The target was a bacterial YlxR family protein: MCASRSSSPAGNSRCARRKRLPKPRKRSPRSPIRRCAACRRAAPKSELIRFARDPQTLQVQFDPQQNLPGRGAYLCPNPDCFRLAHKRKSLERTLKVKVDERVIMAAQAELF

The starting binder was a nanobody, numbered here sequentially: EVQLVESGGGLVQPGGSLTLSCAASGSTSGIILMAWYRQAPGKKRELVAGIGESGYPIYMDSVKGRFTISRDNAKNSVYLQMNSLRAEDTAVYYCAADRGPRFKNLDYWGQGTLVTVSS

A model of the two together, with the target as the first chain:
């Protein structure tokens, strides 16, 4: 309970909580939104292809089950986005490490 | 268990059009991807087009601009509109579905429908 005091600079806040905002609706958070590193499309994470940077080695791996530890980057499952990511080094920019092009090519061959 | 049933195959002249349909039934919740594949005689089955749960379409280069994939979630159905058909489009077309965004080793497959493009 914050009470106003004569010695307090700038009026004090009242401690009454205001619940005028609508209660946030619980989203169905089965798949949070991520952006494709190449085309920037926002999509549920479950619709995207994950690459993970290993927190120990900083090597980047294809992560089709989306269960590897570390920072992730995502691509649409679309050959255009893989081609663009390779050309523009989109995964490298997102993950802030060099990415062996063989990782991208092997993922593309496994996916398509 | 998911069952996929294709329809709409047939004989068509080069330059013609055809619409394939695929109806999914059974426990279809959790399907992320639906796709069309094709297999010509003596060749490996290849991806043609896919569509995600959100309606995002994906096309292989060989069909881009000529084929349109769409999805009707209310009917649990996916469609492939094929325009400007060529002889090389002759194949058995398969509907497929998966719980992840992958295009190999998909969980569910239809029986196939034959498309013949003949001059």
């Amino acid at each position: 309970m914050c009470a106003s005091r004569s010695s307090s600079p700038a009026g004090n806040s009242r401690c009454a909580r205001r619940k005028r905002l609508p209660k946030p609706r619980k989203r169905s958070p089965r798949s949070p939104i991520r952006r494709c590193a190449a085309c920037r499309r926002a999509a549920p994470k479950s619709e995207l292809i994950r690459f993970a940077r290993d927190p120990q080695t900083l090597q980047v791996q294809f992560d089709p089950q989306q269960n590897l530890p570390g920072r992730g980057a995502y691509l649409c499952p679309n050959p255009d986005c893989f081609r663009l990511a390779h050309k523009r080094k989109s995964l490298e920019r997102t993950l802030k490490v060099k990415v062996d092009e063989r990782v991208i090519m092997a993922a593309q061959a496994e996916l398509f | 268990e998911v069952q996929l049933v294709e329809s709409g195959g047939g004989l068509v002249q080069p330059g013609g059009s055809l619409t394939l349909s695929c109806a999914a039934s059974g426990s279809t919740s959790g399907i992320i991807l639906m796709a069309w594949y094709r297999q010509a005689p003596g060749k490996k089955r290849e991806l043609v087009a896919g569509i995600g749960e959100s309606g995002y379409p994906i096309y292989m280069d060989s069909v881009k601009g000529r084929f349109t994939i769409s999805r009707d979630n209310a009917k649990n159905s996916v469609y492939l509109q094929m325009n400007s058909l060529r002889a090389e489009d002759t194949a058995v077309y398969y509907c497929a579905a998966d719980r992840g965004p992958r295009f190999k080793n998909l969980d569910y497959w239809g029986q196939g429908t034959l498309v013949t493009v003949s001059s």

All structures and binding effects described below were computed, and none was measured.

## Trial 1

The first changes were p.Tyr56Phe + p.Ile58Phe. In CDR2, Tyr56 lay against target Arg41 and Cys76 and hydrogen-bonded to Asn78, while Ile58 touched target Pro77 and Asn78. Predicted binding was reduced. Both phenylalanines kept the packing partners, but the hydrogen bond disappeared with the tyrosine hydroxyl, a plausible contributor to the loss.

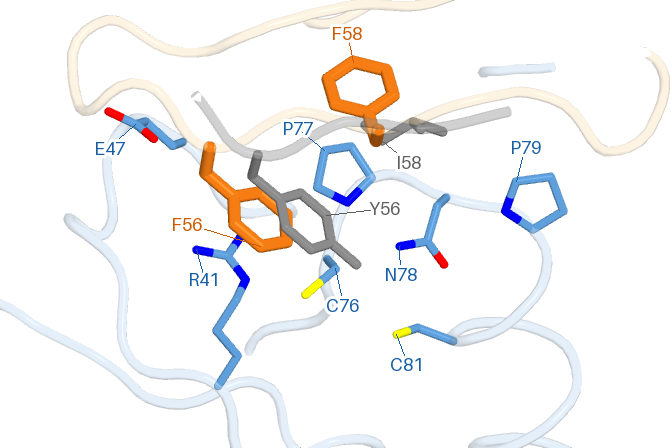
Changes p.Tyr56Phe + p.Ile58Phe near target Arg41, Pro77 and Asn78, with old side chains gray, new ones orange and target residues blue. Throughout, dashed lines are the polar contacts of just the one model drawn; a bond that most other predictions lack is treated as absent in the text.

## Trial 2

In CDR3, p.Pro101Arg + p.Lys104Trp replaced a proline touching target Ser46, Glu47, Ile49 and Pro77, and a lysine that lay along target Glu110 to Phe112 and hydrogen-bonded to the Ala109 backbone. The modelled interaction became much weaker. No reliable pose emerged, perhaps because the loop needed proline's rigidity or could not accommodate the added bulk.

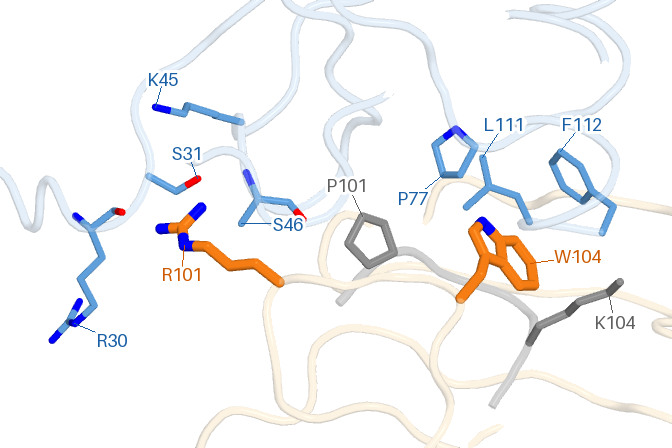
Changes p.Pro101Arg + p.Lys104Trp, overlaid on the earlier pose near target Ser46, Pro77 and Phe112.

## Trial 3

The pair p.Glu53Arg + p.Tyr56Ser altered a CDR2 glutamate near the like-charged target Glu47, and the tyrosine against target Arg41 and Cys76. By the model, binding was far less likely. The nanobody could not be placed confidently, and losing the aromatic ring may have outweighed any relief of repulsion.

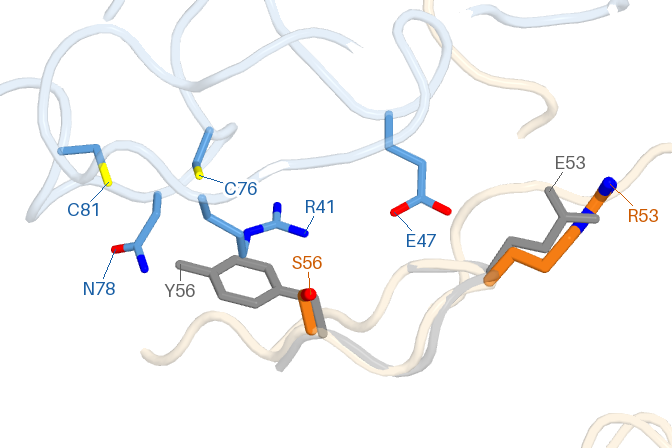
Changes p.Glu53Arg + p.Tyr56Ser, overlaid on the earlier pose near target Arg41, Glu47 and Cys76.

## Trial 4

Next came p.Ser54Tyr + p.Tyr56Gly + p.Lys104Phe. Binder Ser54 hydrogen-bonded to target Glu47, Tyr56 to target Asn78, and Lys104 to target Ala109. Predicted binding fell sharply. With no dependable pose, crowding at 54 and lost packing at 56 remained only possible explanations.

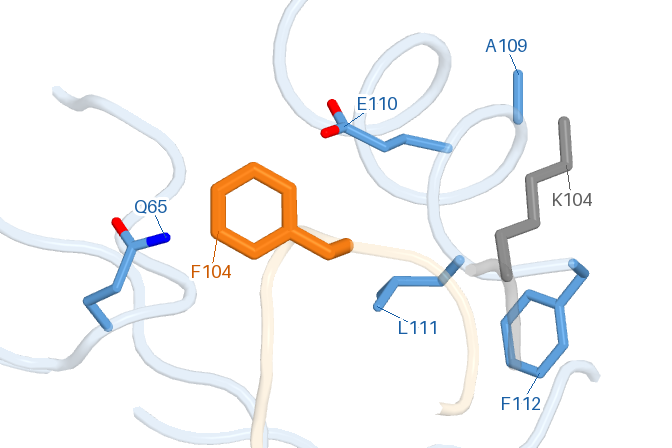
Change p.Lys104Phe, overlaid on the earlier pose near target Ala109 to Phe112.

## Trial 5

With p.Glu53Lys + p.Tyr56Trp, the charge beside target Glu47 was reversed and the ring against target Arg41 and Cys76 enlarged. The modelled interaction weakened greatly. The binding mode was uncertain, and tryptophan may have fitted poorly in the tyrosine's place.

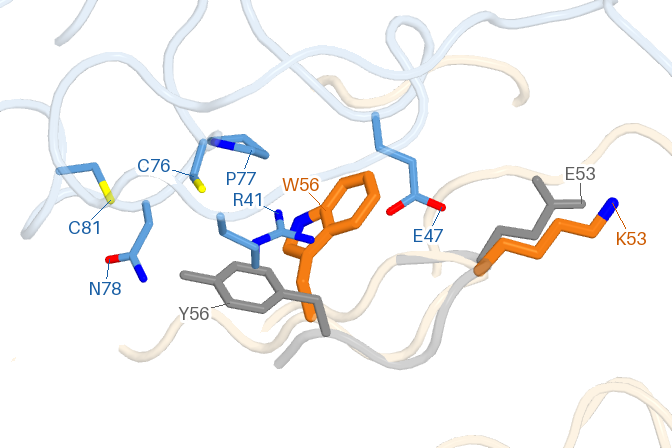
Changes p.Glu53Lys + p.Tyr56Trp, overlaid on the earlier pose near target Arg41, Glu47 and Asn78.

## Trial 6

This trial combined p.Ile32Val + p.Glu53Arg + p.Leu106Pro. Ile32 in CDR1 touched target Ser46 and Glu47, binder Glu53 neighboured that same glutamate, and Leu106 in CDR3 had no consistent contact. Predicted binding was greatly reduced. No pose was trustworthy, though valine could have thinned the packing or proline distorted CDR3.

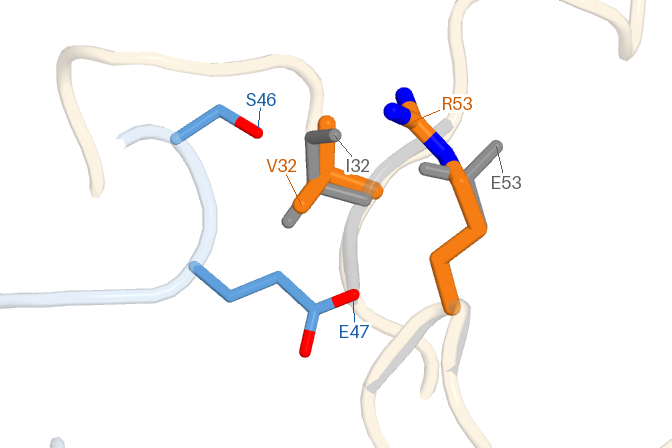
Changes p.Ile32Val + p.Glu53Arg, overlaid on the earlier pose near target Ser46 and Glu47.

## Trial 7

The starting sequence, still the working design, received p.Gly52Leu + p.Asp98Asn + p.Lys104Ile. Gly52 in CDR2 grazed target Glu47, Asp98 in CDR3 had no lasting contact, and Lys104 met target Ala109 to Phe112. The modelled interaction became much stronger, and this became the working design.

Leu52 packed against target Glu47 and Pro77, Asn98 gained no steady partner, and Ile104 kept the packing but lost the hydrogen bond. Leucine probably filled space that glycine had left empty, although its effect was not isolated.

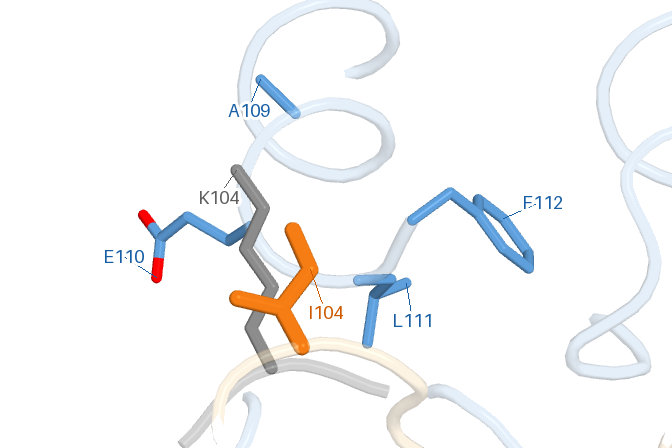
Change p.Lys104Ile beside target Ala109 to Phe112.

## Trial 8

The changes p.Tyr56Phe + p.Ile58Val + p.Ile104Lys involved two residues contacting target Asn78 and one lying along target Glu110 to Phe112. Predicted binding was essentially unchanged, and the working design was retained. Phe56 lost its hydrogen bond and Val58 still touched target Asn78, while Lys104 bonded to the backbone of target Ala109 and Leu111. Gains and losses may have cancelled.

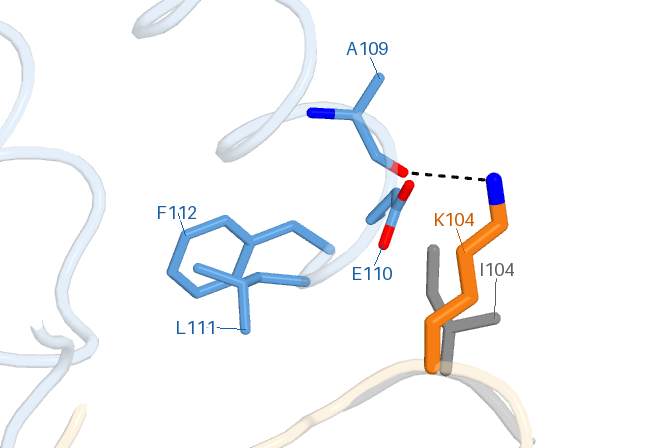
Change p.Ile104Lys beside target Ala109 to Phe112.

## Trial 9

In p.Leu52Arg + p.Ile104Leu, the leucine against target Glu47 and Pro77 was exchanged along with the isoleucine against target Glu110 to Phe112. The model rated binding much less likely. It settled on no clear pose, possibly because a long, charged arginine did not suit the space beside target Pro77.

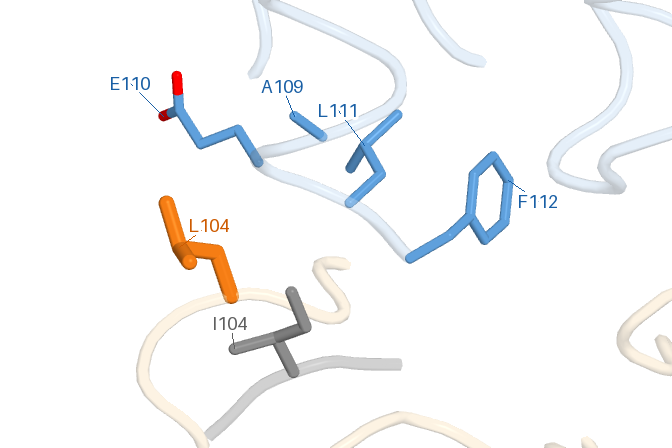
Change p.Ile104Leu with target Ala109 to Phe112.

## Trial 10

The set p.Ser54Met + p.Ile58Leu + p.Phe103Arg followed. Binder Ser54 bonded to target Glu47, Ile58 touched target Asn78, and Phe103 rested on target Pro77 and Phe112, with a backbone bond to Leu111. Predicted binding dropped steeply. The complex was poorly defined, and removing either the serine hydroxyl or the aromatic ring could have contributed.

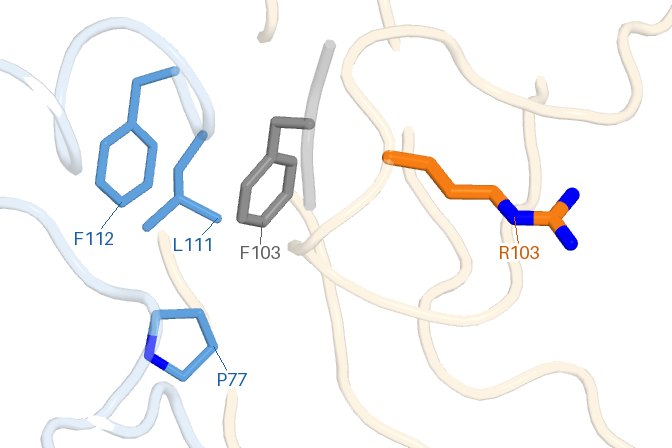
Change p.Phe103Arg, overlaid on the earlier pose near target Pro77, Leu111 and Phe112.

## Trial 11

Two residues hydrogen-bonded to target Glu47 and one packed along target Glu110 to Phe112 were replaced in p.Glu53Thr + p.Ser54Ile + p.Ile104Pro. The result was a far weaker modelled interaction, without a credible pose. Isoleucine lacks serine's hydroxyl and proline restricts the backbone, so both loops may have suffered.

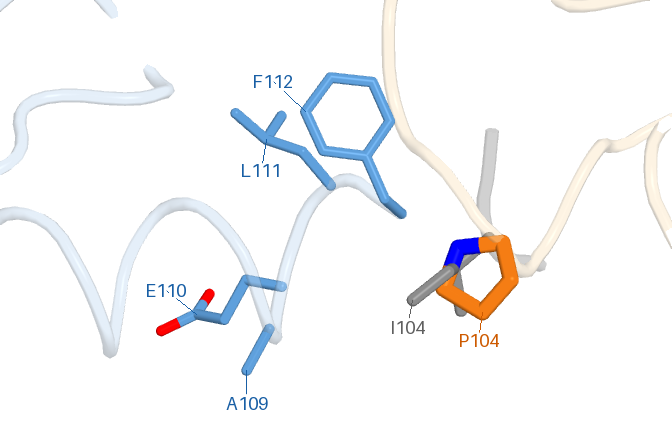
Change p.Ile104Pro, overlaid on the earlier pose near target Ala109 to Phe112.

## Trial 12

The pair p.Tyr56Lys + p.Pro101Val replaced the tyrosine at target Arg41, Cys76 and Asn78 and the proline at target Glu47, Ile49 and Pro77. Binding became far less likely by the model. New contacts could not be assigned, but lysine would bring positive charge near target Arg41 in place of a flat packing surface.

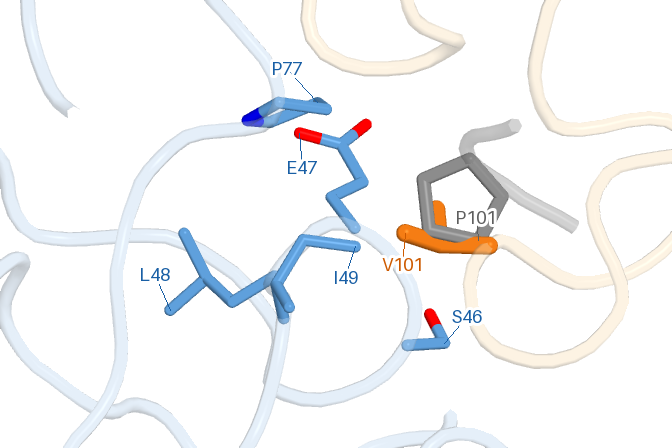
Change p.Pro101Val, overlaid on the earlier pose near target Glu47, Ile49 and Pro77.

## Trial 13

The next changes were p.Gly30Ser + p.Glu53Arg. Gly30 in CDR1 had no regular contact, while Glu53 bonded through its backbone to target Glu47 despite their like charges. Predicted binding improved, and both changes entered the working design.

Ser30 found no steady partner, and Arg53 only brushed target Glu47. Relief of repulsion was a possible reason, though Ser30 might have acted indirectly. Arg53 had also appeared in trials 3 and 6, whose losses may therefore have reflected the accompanying changes or the absence of binder Leu52.

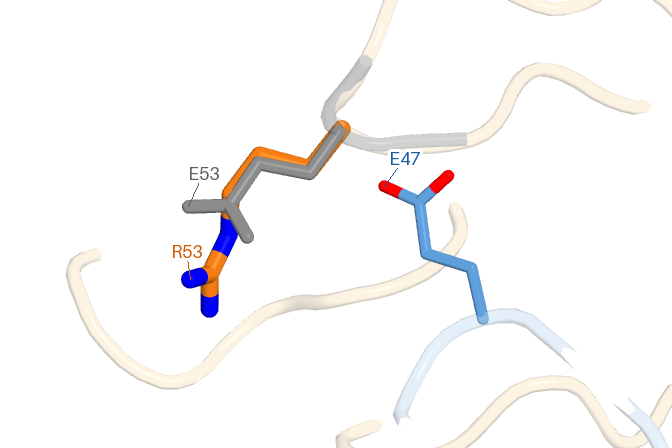
Change p.Glu53Arg beside target Glu47.

## Trial 14

In p.Tyr56Val + p.Ile58Val + p.Gly100Arg, the first two residues had covered target Arg41 and Cys76 to Asn78, whereas the CDR3 glycine had no stable contact. The modelled interaction weakened markedly.

Val56 lost target Cys76 and Asn78, Val58 and Phe103 lost target Pro77, and Pro101 lost target Ser46. A hydrogen bond from Arg100 to target Gln65 and new packing on target Leu111 and Phe112 apparently could not compensate for the eroded central patch.

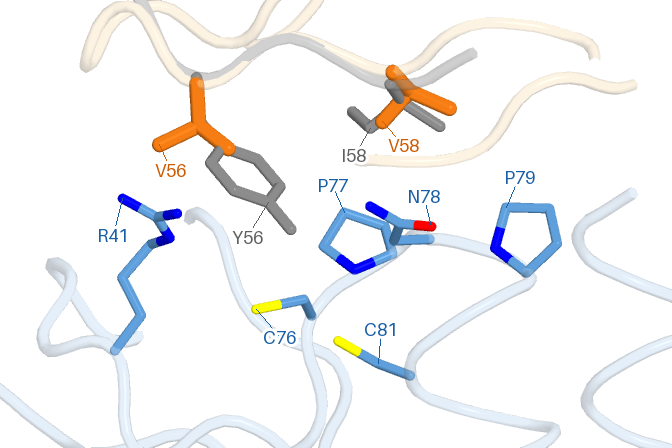
Changes p.Tyr56Val + p.Ile58Val near target Arg41 and Cys76 to Pro79.

## Trial 15

The combination p.Ile58Val + p.Asn98Ser shortened the isoleucine against target Pro77 and Asn78 and an asparagine with no persistent contact. Predicted binding declined. Val58 no longer reached target Pro77, although Ile104 gained target Phe112. The lost packing may have mattered, since in trial 8 position 58 had no such contact to lose, but Ser98 could also have affected the loop.

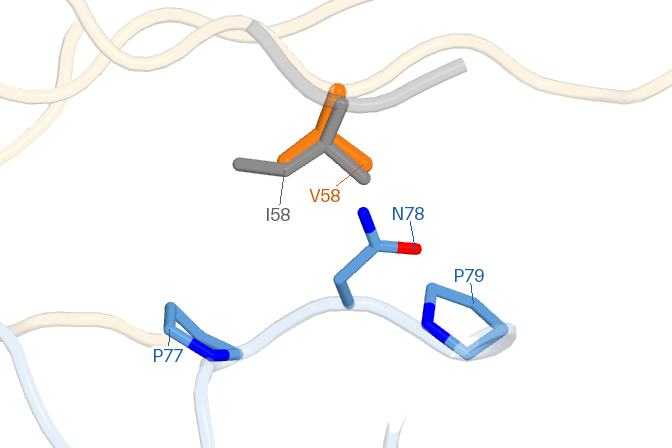
Change p.Ile58Val beside target Pro77, Asn78 and Pro79.

## Trial 16

This trial introduced p.Leu52Lys + p.Ser54Asp + p.Arg102Ser. Binder Leu52 sat against target Glu47 and Pro77, Ser54 bonded to that glutamate, and Arg102 skimmed target Leu111. The variant was much less likely to bind, by the model. No convincing pose was found, plausibly because aspartate repelled target Glu47 and lysine replaced leucine's nonpolar packing poorly.

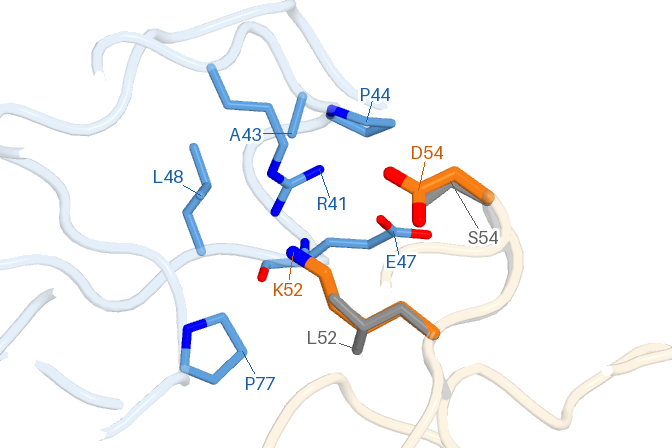
Changes p.Leu52Lys + p.Ser54Asp, overlaid on the earlier pose near target Arg41, Glu47 and Pro77.

## Trial 17

The reversions p.Arg53Glu + p.Ile104Lys replaced an arginine in marginal contact with target Glu47 and an isoleucine against target Glu110 and Leu111. Predicted binding stayed about the same, and the working design stood.

Glu53 regained its backbone bond and its like-charge neighbour, while Lys104 bonded to target Ala109 and Leu111 and reached Phe112. Either these effects offset each other or neither choice mattered much.

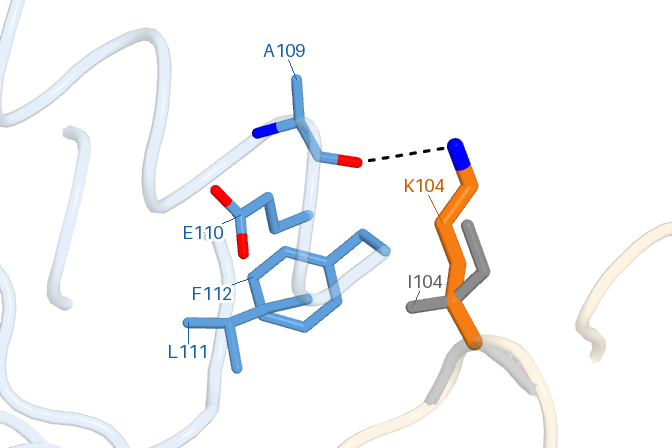
Change p.Ile104Lys near target Ala109, Leu111 and Phe112.

## The resulting design

The best design carried p.Gly30Ser + p.Gly52Leu + p.Glu53Arg + p.Asp98Asn + p.Lys104Ile, from trials 7 and 13. Its interface was confidently modelled, and its predicted binding was greatly improved over the start.

Its sequence was: EVQLVESGGGLVQPGGSLTLSCAASGSTSSIILMAWYRQAPGKKRELVAGILRSGYPIYMDSVKGRFTISRDNAKNSVYLQMNSLRAEDTAVYYCAANRGPRFINLDYWGQGTLVTVSS

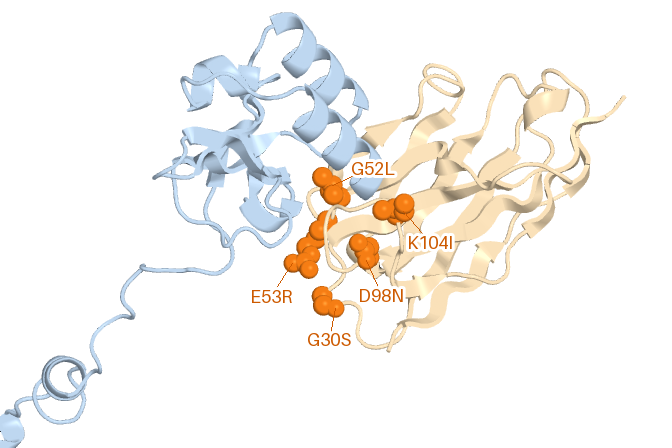
The final complex, with the target pale blue, the binder pale orange and changed side chains as orange spheres.

The predictions favored nonpolar packing around target Pro77, supplied by binder Leu52, Ile58 and Phe103. They also favored tyrosine at 56, with its ring on target Arg41 and Cys76 and its hydroxyl bonded to Asn78. Target Glu47 was held by a small hydrogen-bonding serine at 54 and by packing from binder Ile32, Leu52 and Pro101. Framework Asp61 and Lys64 formed salt bridges with target Arg83 and Asp80, respectively, but were never varied.

The model accepted arginine or glutamate at binder position 53, and isoleucine or lysine at 104. It disfavored variants with positive charge at 52, bulky or acidic residues at 54, small residues, lysine or tryptophan at 56, or replacements for Pro101 or Phe103. Because every trial combined changes, these preferences for individual positions remained inferences.